Shaping an antibody interface against Selenoprotein W

We start with an antibody Fv, made of a VH and a VL domain, modelled against a short stretch of helices and loops on Selenoprotein W. Every structure here is computed, and the effects on binding are estimates that no experiment has tested.

Target: MQLCILIIINIVAYLRLKTELEDQFDDLKFEVEATRSVTGYFEVSVNGKLVHSKKGGDGYVDSPSKLEKIVKAVEAAQ

Starting design: VH: QVQLQQSGGGSVKPGGSLKLSCSASGFTFKGVFLSWVRQTPEKRLEWVASMYSSTLLAYPDTVKGRFTISRDTVKNIVYLQMSSLRSEDTAMYYCVRRKYDEVYWGQGTTVTVSS VL: DVLLTQTPLSLPVSLGEQASISCRSSQSLLDTDGNNQLEWYLQKPGQSPKLLIYKASNRASGVPDRFSGSGSGTDFTLKISRVEAEDLGIYYCFQHYTYKPTFGGGTKLEIK

Folding the sequences together gives this model.
């Protein structure tokens, strides 16, 4: 099964998360969406369900529990 | 179901090197966090290495530059390469596997660093 | 680095009595989802450590309900409501809030 993961702008944070997820899962499909604004968003959705939101107060994926939340959502969508 | 079997311990003189192994049965290494934790003769537990992904590794300052965690995903083995060993590295070394809130510890292997 | 301070270092008890162990963190362990990334382990003599409590208050599988964890942020407590002989050993608190996890110094639970 292929999963769509939508990640909104910060190229360094996106590439780090992409590498970490591709280390764990095969056949992921990443959709990256640029906002009109240049900075400030980092929103991760798994098959349309928002699971991590910098705008909602989560910051970047910089801790084990934040990474595990996204991983768990990808596993559940499979 | 998950079982961790450790090997590779022993005695070595200061400045020496050892490579610890920890093999897993009942799971693959994809999707898990791997760590090495040591227990000193005084019974203090000290974390010494973690692998969160193939490129996201962490070490405390006490061992950084001397210890390296690595894995073989085909053989399901995690390693701890230890170099420039010191007497204070004498401990029981445990490998630890975490999948969310499921945590498994190996049986431990003893490393002794003495003249 | 996150420092965990456990008290007491040694806790002598009589069988059937309550035991209480404290863990204080140098920084908050409460994550943005409202979970405290604090665990409790028991190491029985001759064994590897085993997880008792995760996220401060949840019992791991197979852990008797006489074990309970509480606290939030920087202050955490493990209680054993009626100590049994199989509960003897060293208890450790542990944080995995950061990518550099740390342990408390340990509390030895022993019979008076």
């Amino acid at each position: 099964m292929q999963l769509c993961i939508l990640i909104i702008i910060n190229i360094v944070a996106y590439l780090r998360l992409k590498t970490e997820l591709e280390d764990q899962f095969d056949d992921l499909k990443f959709e990256v969406e640029a906002t009109r604004s240049v900075t400030g968003y980092f929103e991760v959705s798994v098959n349309g369900k928002l699971v991590h939101s910098k705008k909602g107060g989560d910051g970047y994926v910089d801790s084990p529990s934040k990474l595990e939340k996204i991983v768990k959502a990808v596993e559940a969508a499979q | 179901q998950v079982q961790l079997q450790q090997s590779g311990g022993g005695s070595v003189k200061p400045g020496g090197s050892l490579k610890l192994s920890c093999s897993a049965s009942g799971f693959t290494f994809k999707g898990v966090f791997l760590s090495w934790v040591r227990q000193t003769p005084e019974k203090r537990l000290e974390w010494v290495a973690s692998m969160y992904s193939s490129t996201l590794l962490a070490y405390p300052d006490t061992v950084k530059g001397r210890f390296t965690i690595s894995r073989d995903t085909v053989k399901n083995i995690v390693y701890l390469q230890m170099s420039s060993l010191r007497s204070e590295d004498t401990a029981m070394y445990y490998c630890v596997r975490r999948k969310y809130d499921e945590v498994y510890w190996g049986q431990g292997t003893t490393v002794t660093v003495s003249s | 680095d996150v420092l965990l301070t456990q008290t007491p270092l040694s806790l002598p008890v009589s069988l059937g009595e309550q035991a209480s162990i404290s863990c204080r963190s140098s920084q908050s362990l409460l994550d943005t989802d409202g979970n405290n990334q604090l665990e409790w382990y028991l190491q029985k003599p001759g064994q590897s450590p085993k997880l008792l409590i995760y996220k401060a208050s949840n019992r791991a599988s197979g852990v008797p309900d006489r074990f309970s964890g509480s606290g939030s942020g920087t202050d955490f407590t493990l209680k054993i409501s009626r100590v049994e002989a199989e509960d003897l050993g060293i208890y450790y608190c542990f944080q995995h809030y950061t990518y550099k996890p740390t342990f408390g110094g340990g509390t030895k639970l022993e019979i008076k």

Numbering runs sequentially along each chain and follows no antibody scheme. VH CDR-H2 lies against the target helix carrying T19, E20, D23 and Q24, where VH framework residue R71 forms a salt bridge with D23. VH F33 and Y100 rest on another target helix, running from P64 to E75, and VH K99 pairs with E75. VL covers the start of that helix and the loop before it, including target D58, D62 and S63. Each candidate is made from the best design so far and compared with it.

1. The first candidate combines VH S53→A, VH L56→S and VL Y99→D. VH S53 touches target E20 and D23, VH L56 lies against E20, and VL Y99 covers D62, S63 and P64, hydrogen bonding to the S63 backbone. Together these substitutions are predicted to weaken binding. The candidate cannot be placed reliably, so its contacts are unknown, though an aspartate near target D62 could be repelled. We keep the starting design.

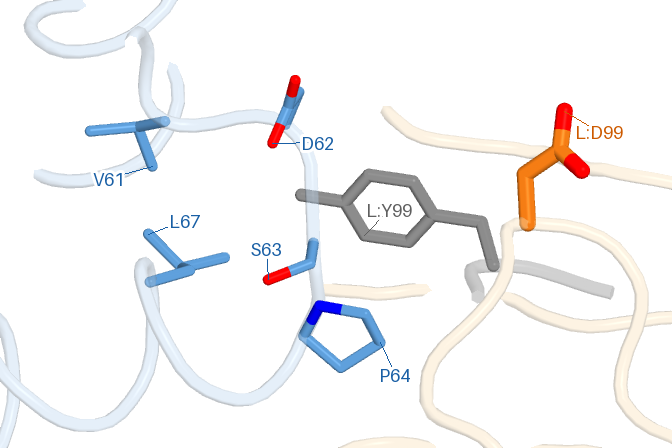
VL Y99→D is overlaid on the earlier pose near target D62, S63 and P64, with the old side chain gray, the new one orange and the target blue. Each close-up shows one of several predicted models, with close polar atoms joined by dashes; the text goes by what most predictions agree on, which may be fewer bonds.

2. Next come VH G31→P in CDR-H1 and VH R98→K in CDR-H3. The glycine only grazes target Q24, and the arginine only grazes E68. Computed binding goes up, and both are carried forward. The new residues remain just as peripheral, but VH K30 trades its salt bridge with target D26 for a hydrogen bond to the D23 backbone, and the VH Y100 backbone bonds to E68. Proline may steady its loop, although we cannot separate its effect from the lysine's.

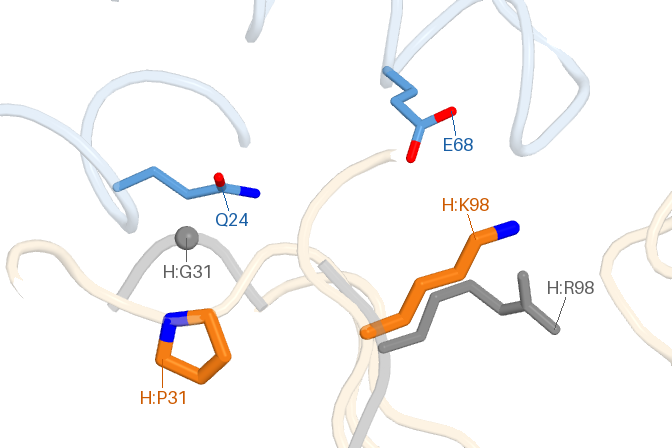
VH G31→P and R98→K are shown with target Q24 and E68.

3. Now take VH F33→L with VL Y99→F. VH F33 sits against target P64 and E68, while VL Y99 covers D62 through P64 and bonds to the S63 backbone. Predicted binding is essentially unchanged, and neither substitution is kept. The leucine makes no lasting contact, the phenylalanine keeps the packing without the hydrogen bond, and VH L56 gains contact with target E20. The lost contacts may matter little in this design, or may be offset.

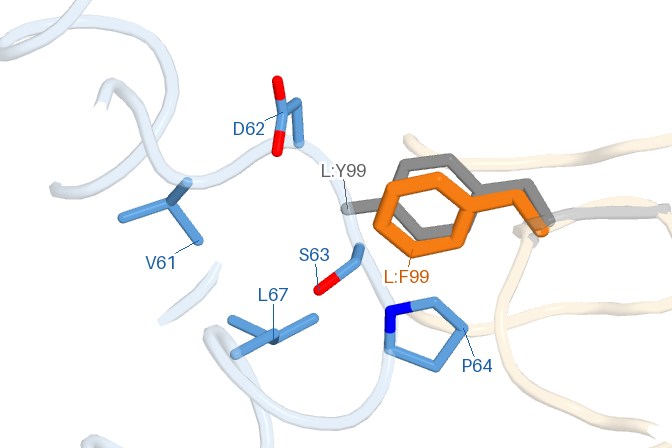
VL Y99→F is shown beside target D62, S63 and P64.

4. This candidate puts asparagines side by side, VH V32→N and F33→N. The valine brushes target Q24 and V71, and the phenylalanine rests on P64 and E68. The predicted effect is strongly negative, so we set it aside. VH N32 lies against target Q24, but N33 has no stable partner. VH K30 swaps back from target D23 to D26, and VL K55 comes near the like-charged K72. Since leucine also lost the contacts at VH 33 without this penalty, the added polarity or a disturbed loop is a likelier cause.

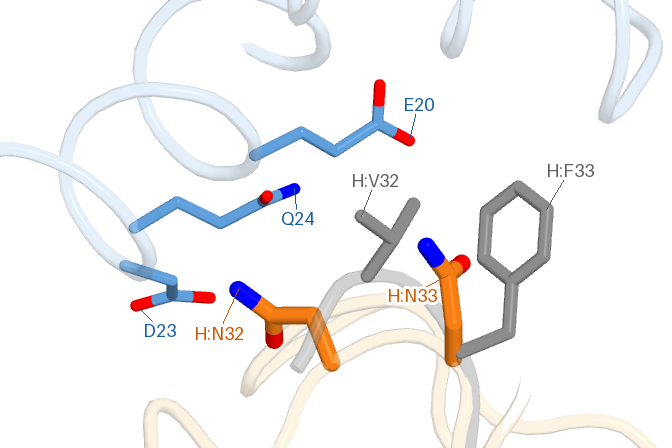
VH V32→N and F33→N are shown near target E20, D23 and Q24, with the old binder overlaid on the new pose.

5. Here we have VH F33→W, Y52→F and S54→A. VH F33 contacts target P64 and E68, VH Y52 contacts P64, and VH S54 hydrogen bonds to D23. The combination is predicted to boost binding and becomes the best design so far. The tryptophan stays on target P64 and adds a hydrogen bond to E68, which phenylalanine's ring cannot donate. VH F52 lies against target Q24, L67 and V71, its backbone bonding to Q24. VH A54 gives up the bonds to D23, but VH S53 and T55 now bond to E20, and VH P31 settles against Q24. A better aromatic fit between the helices is plausible, though the credit belongs to the group.

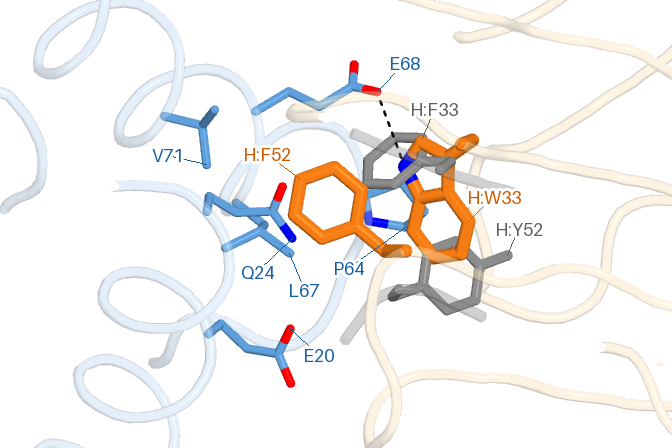
VH Y52→F and F33→W are shown among target Q24, P64, L67, E68 and V71.

6. We turn to VH Y100→D and VL Y97→S. VH Y100 stretches along target E68, V71 and K72 and hydrogen bonds to E75, whereas VL Y97 only skims S63 and P64. Computed binding goes down sharply, and the pair is dropped. The aspartate forms a salt bridge with target K72, but it sits near the acidic E68 and loses V71 and E75. VL S97 remains marginal, and VL H96 leaves target P64. A new salt bridge seems a poor trade for the ring's coverage.

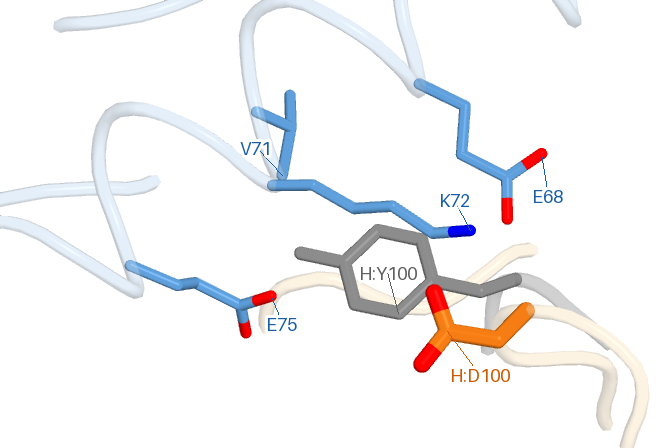
VH Y100→D is shown against target E68, V71, K72 and E75.

7. Consider VH W33→S, VH F52→I and VL D33→R. VH W33 engages target P64 and E68, and VH F52 engages Q24, L67 and V71. VL D33 pairs with target K69 while lying near the acidic D58. These substitutions are expected to hurt badly and are not kept. No dependable pose emerges, so we can only suspect the loss of the aromatic rings, or an arginine facing target K69.

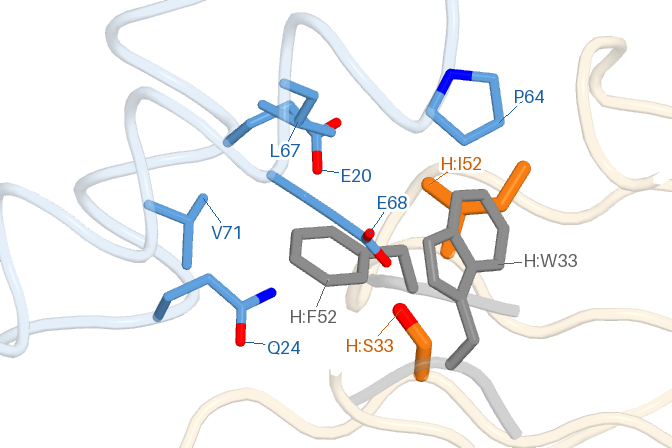
VH F52→I and W33→S are overlaid on the earlier pose near target Q24, P64, L67, E68 and V71.

8. The next candidate pairs VH S53→V with VL Y99→D. The serine bonds to target E20 and touches D23, and the tyrosine spans D62, S63 and P64. Binding is predicted to weaken greatly, so the best design so far stands. The pose shifts, with VH P31 losing its packing on target Q24, V71 and E75. The valine still touches D23 and bonds to E20 through its backbone. The aspartate retains only target D62, a like charge, so repulsion and lost coverage probably contribute.

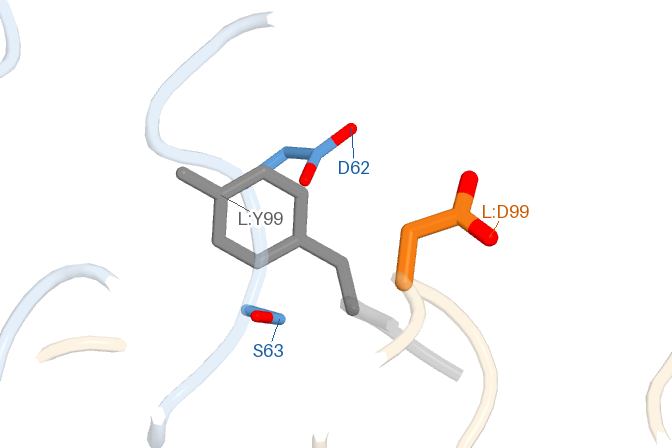
VL Y99→D is shown near target D62 and S63, with the old binder overlaid on the new pose.

9. Now we try VH T55→H and VL H96→L. The threonine hydrogen bonds to target E20, and the histidine rests on P64. The predicted effect is negative, and we keep neither. VL L96 still touches target P64, while VH H55 lies against T19 without the bond to E20. That missing bond is the most visible explanation, though the leucine may share the cost.

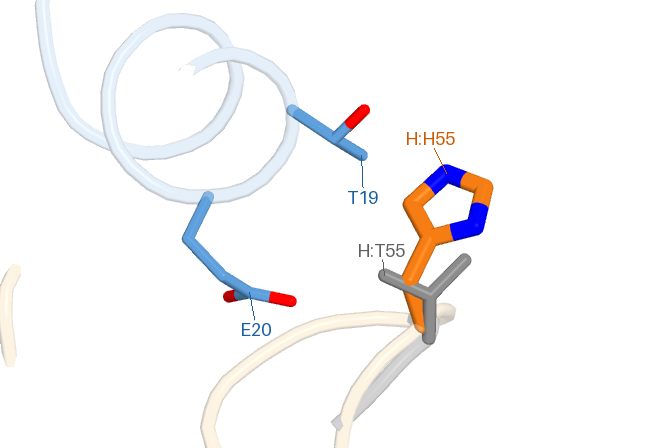
VH T55→H is shown with target T19 and E20.

10. This candidate carries VH W33→L and VL D33→Y. The tryptophan contacts target P64 and bonds to E68, and the aspartate forms the salt bridge with K69. The pair is predicted to diminish binding severely and is discarded. The tyrosine lies against target K66 and K69 but offers no counter-charge. The leucine finds no stable contact, and VH F52 loses its packing on target Q24, L67 and V71. Perhaps the tryptophan helps hold that neighbouring ring in place.

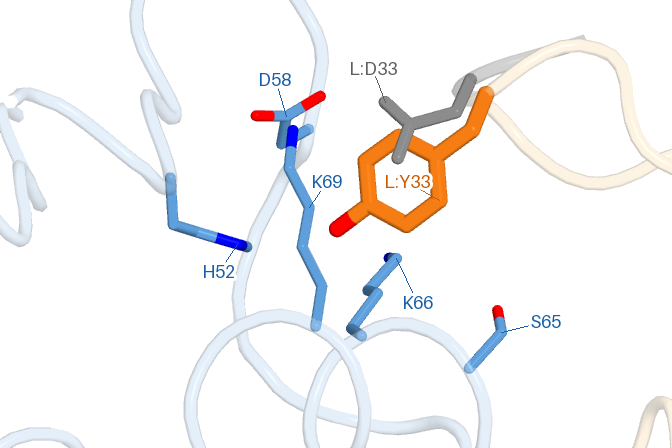
VL D33→Y is shown near target D58, S65, K66 and K69.

11. Next are VH F52→L and VH Y100→Q. VH F52 sits against target Q24, L67 and V71, and VH Y100 runs along the helix from E68 to E75. Computed binding falls a long way, and both rings stay. The model gives no trustworthy placement for this candidate. Leucine is still hydrophobic and glutamine can still hydrogen bond, so ring size and shape may matter at one or both positions.

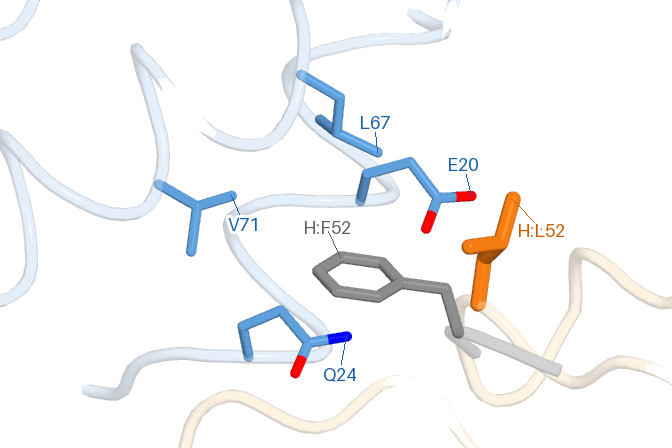
VH F52→L is overlaid on the earlier pose beside target Q24, L67 and V71.

12. We move to VH Y100→F and VL Y97→V. VH Y100 covers target E68, V71 and K72 with a hydrogen bond to E75, and VL Y97 is at the fringe of S63 and P64. The changes are expected to hurt and are not adopted. Phenylalanine preserves the packing but cannot make that bond, while the valine stays at the fringe. This suggests the hydroxyl is useful, although every VH Y100 substitution comes with a partner that could also matter.

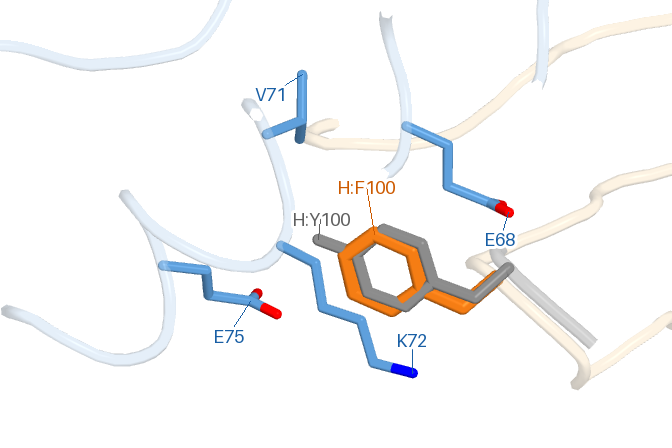
VH Y100→F is shown against target E68, V71, K72 and E75.

13. Here the substitutions are VH A58→V in CDR-H2 and VH E102→D in CDR-H3. Neither original residue has a lasting contact with the target. The pair is predicted to strengthen binding, and both enter the best design so far. The new residues make no lasting contact either, so the contacts do not explain the gain. An indirect effect on loop shape is possible.

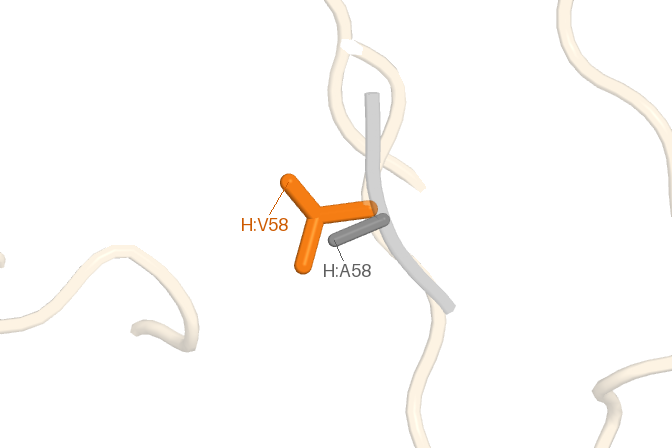
VH A58→V is shown with no target residue close enough to draw.

14. Take VH P31→K together with VL Y99→F. The proline now lies against target Q24, V71 and E75, and the tyrosine covers D62, S63 and P64. The predicted effect is large and negative, so both are left behind. The phenylalanine keeps those contacts, but the lysine touches only target Q24 and F25, and VH K30 loses its packing on D23 and Q24. Because VL Y99→F was part of the neutral candidate 3, suspicion falls mainly on losing the proline.

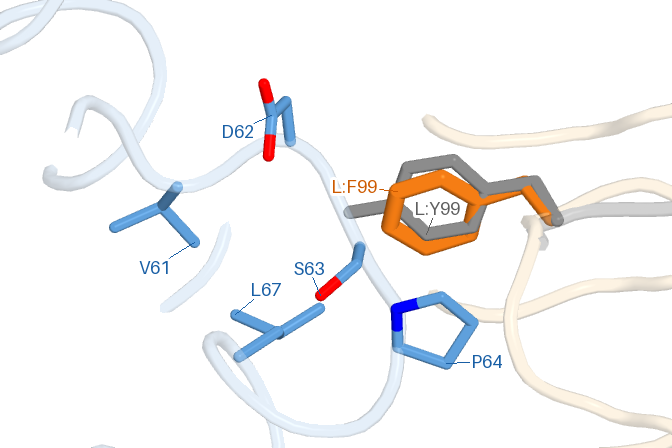
VL Y99→F is shown beside target D62, S63 and P64.

15. This candidate restores the starting residues with VH P31→G and F52→Y, and adds VL P101→S. VH P31 touches target Q24, V71 and E75, VH F52 touches Q24, L67 and V71, and VL P101 has no regular partner. Computed binding goes down, and the candidate is set aside. The glycine bonds to target Q24 through its backbone but loses the proline's packing. The tyrosine keeps the ring's contacts and adds E68, yet loses the backbone bond to Q24. VL S101 stays out of contact. The result again fits a useful proline at VH 31, without isolating it.

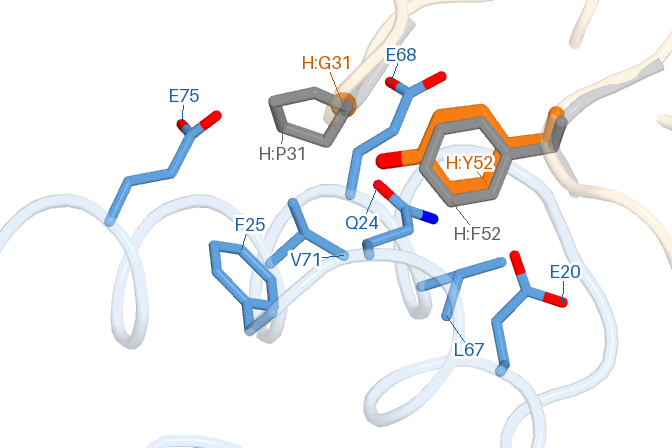
VH F52→Y and P31→G are shown among target Q24, L67, E68, V71 and E75.

16. Now consider VH S53→L and VL D31→E. The serine bonds to target E20 and touches D23, and the aspartate bonds to S65. Binding is predicted to diminish markedly, and neither is kept. The leucine reaches target E20, Q24, L67 and V71, and the glutamate bonds to S63 as well as S65. However, the hydrogen bond from VH 53 to E20 disappears, and VH P31 loses its packing on Q24 and V71. The leucine may crowd space that its neighbours already use well.

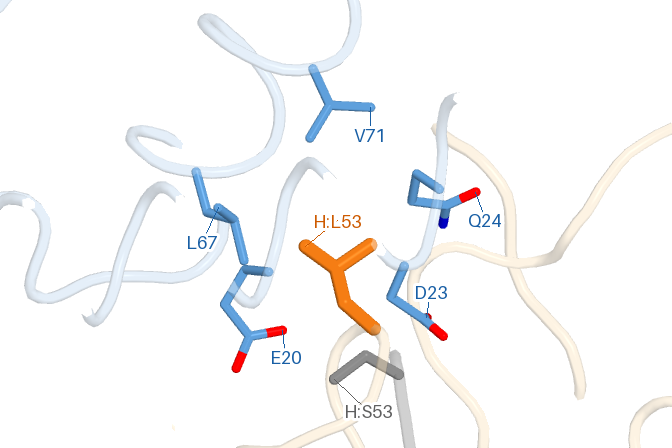
VH S53→L is shown among target E20, D23, Q24, L67 and V71.

The best design overall is candidate 13, which is predicted to bind much more strongly than the start and has a confidently modelled interface. It carries VH G31→P, F33→W, Y52→F, S54→A, A58→V, R98→K and E102→D, with VL unchanged.

Final design: VH: QVQLQQSGGGSVKPGGSLKLSCSASGFTFKPVWLSWVRQTPEKRLEWVASMFSATLLVYPDTVKGRFTISRDTVKNIVYLQMSSLRSEDTAMYYCVRKKYDDVYWGQGTTVTVSS VL: DVLLTQTPLSLPVSLGEQASISCRSSQSLLDTDGNNQLEWYLQKPGQSPKLLIYKASNRASGVPDRFSGSGSGTDFTLKISRVEAEDLGIYYCFQHYTYKPTFGGGTKLEIK

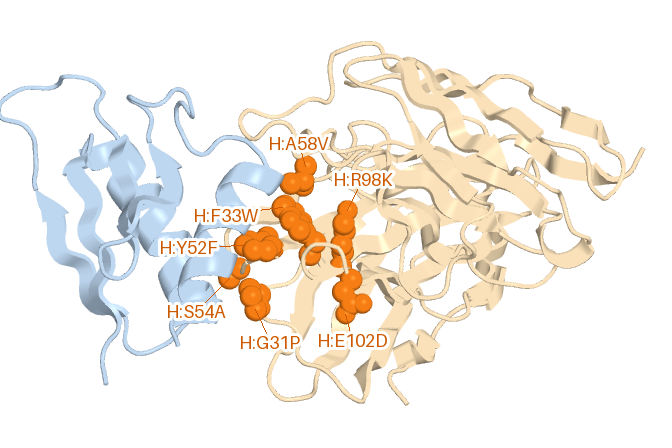
The whole final complex is shown with the target pale blue, the binder pale orange and the side chains that differ from the start as orange spheres.

So what does this target want? Bearing in mind that the substitutions all come in groups, the predictions favor an aromatic centre: tryptophan at VH 33 for target P64 and E68, phenylalanine at VH 52 for Q24, L67 and V71, and tyrosine at VH 100 along the helix to E75. A compact proline at VH 31 helps span the two helices.

Around that centre, they favor small hydroxyl side chains at VH 53 and 55 for target E20, and an aromatic ring at VL 99 over D62 through P64. The best design also retains charge pairs from VH R71 to target D23, VH K99 to E75 and VL D33 to K69, though the VH pairs are never varied. The predictions argue against shrinking the central rings, putting a bulky hydrophobic residue at VH 53, or placing aspartate at VL 99 or VH 100, where it meets the target's own acidic residues.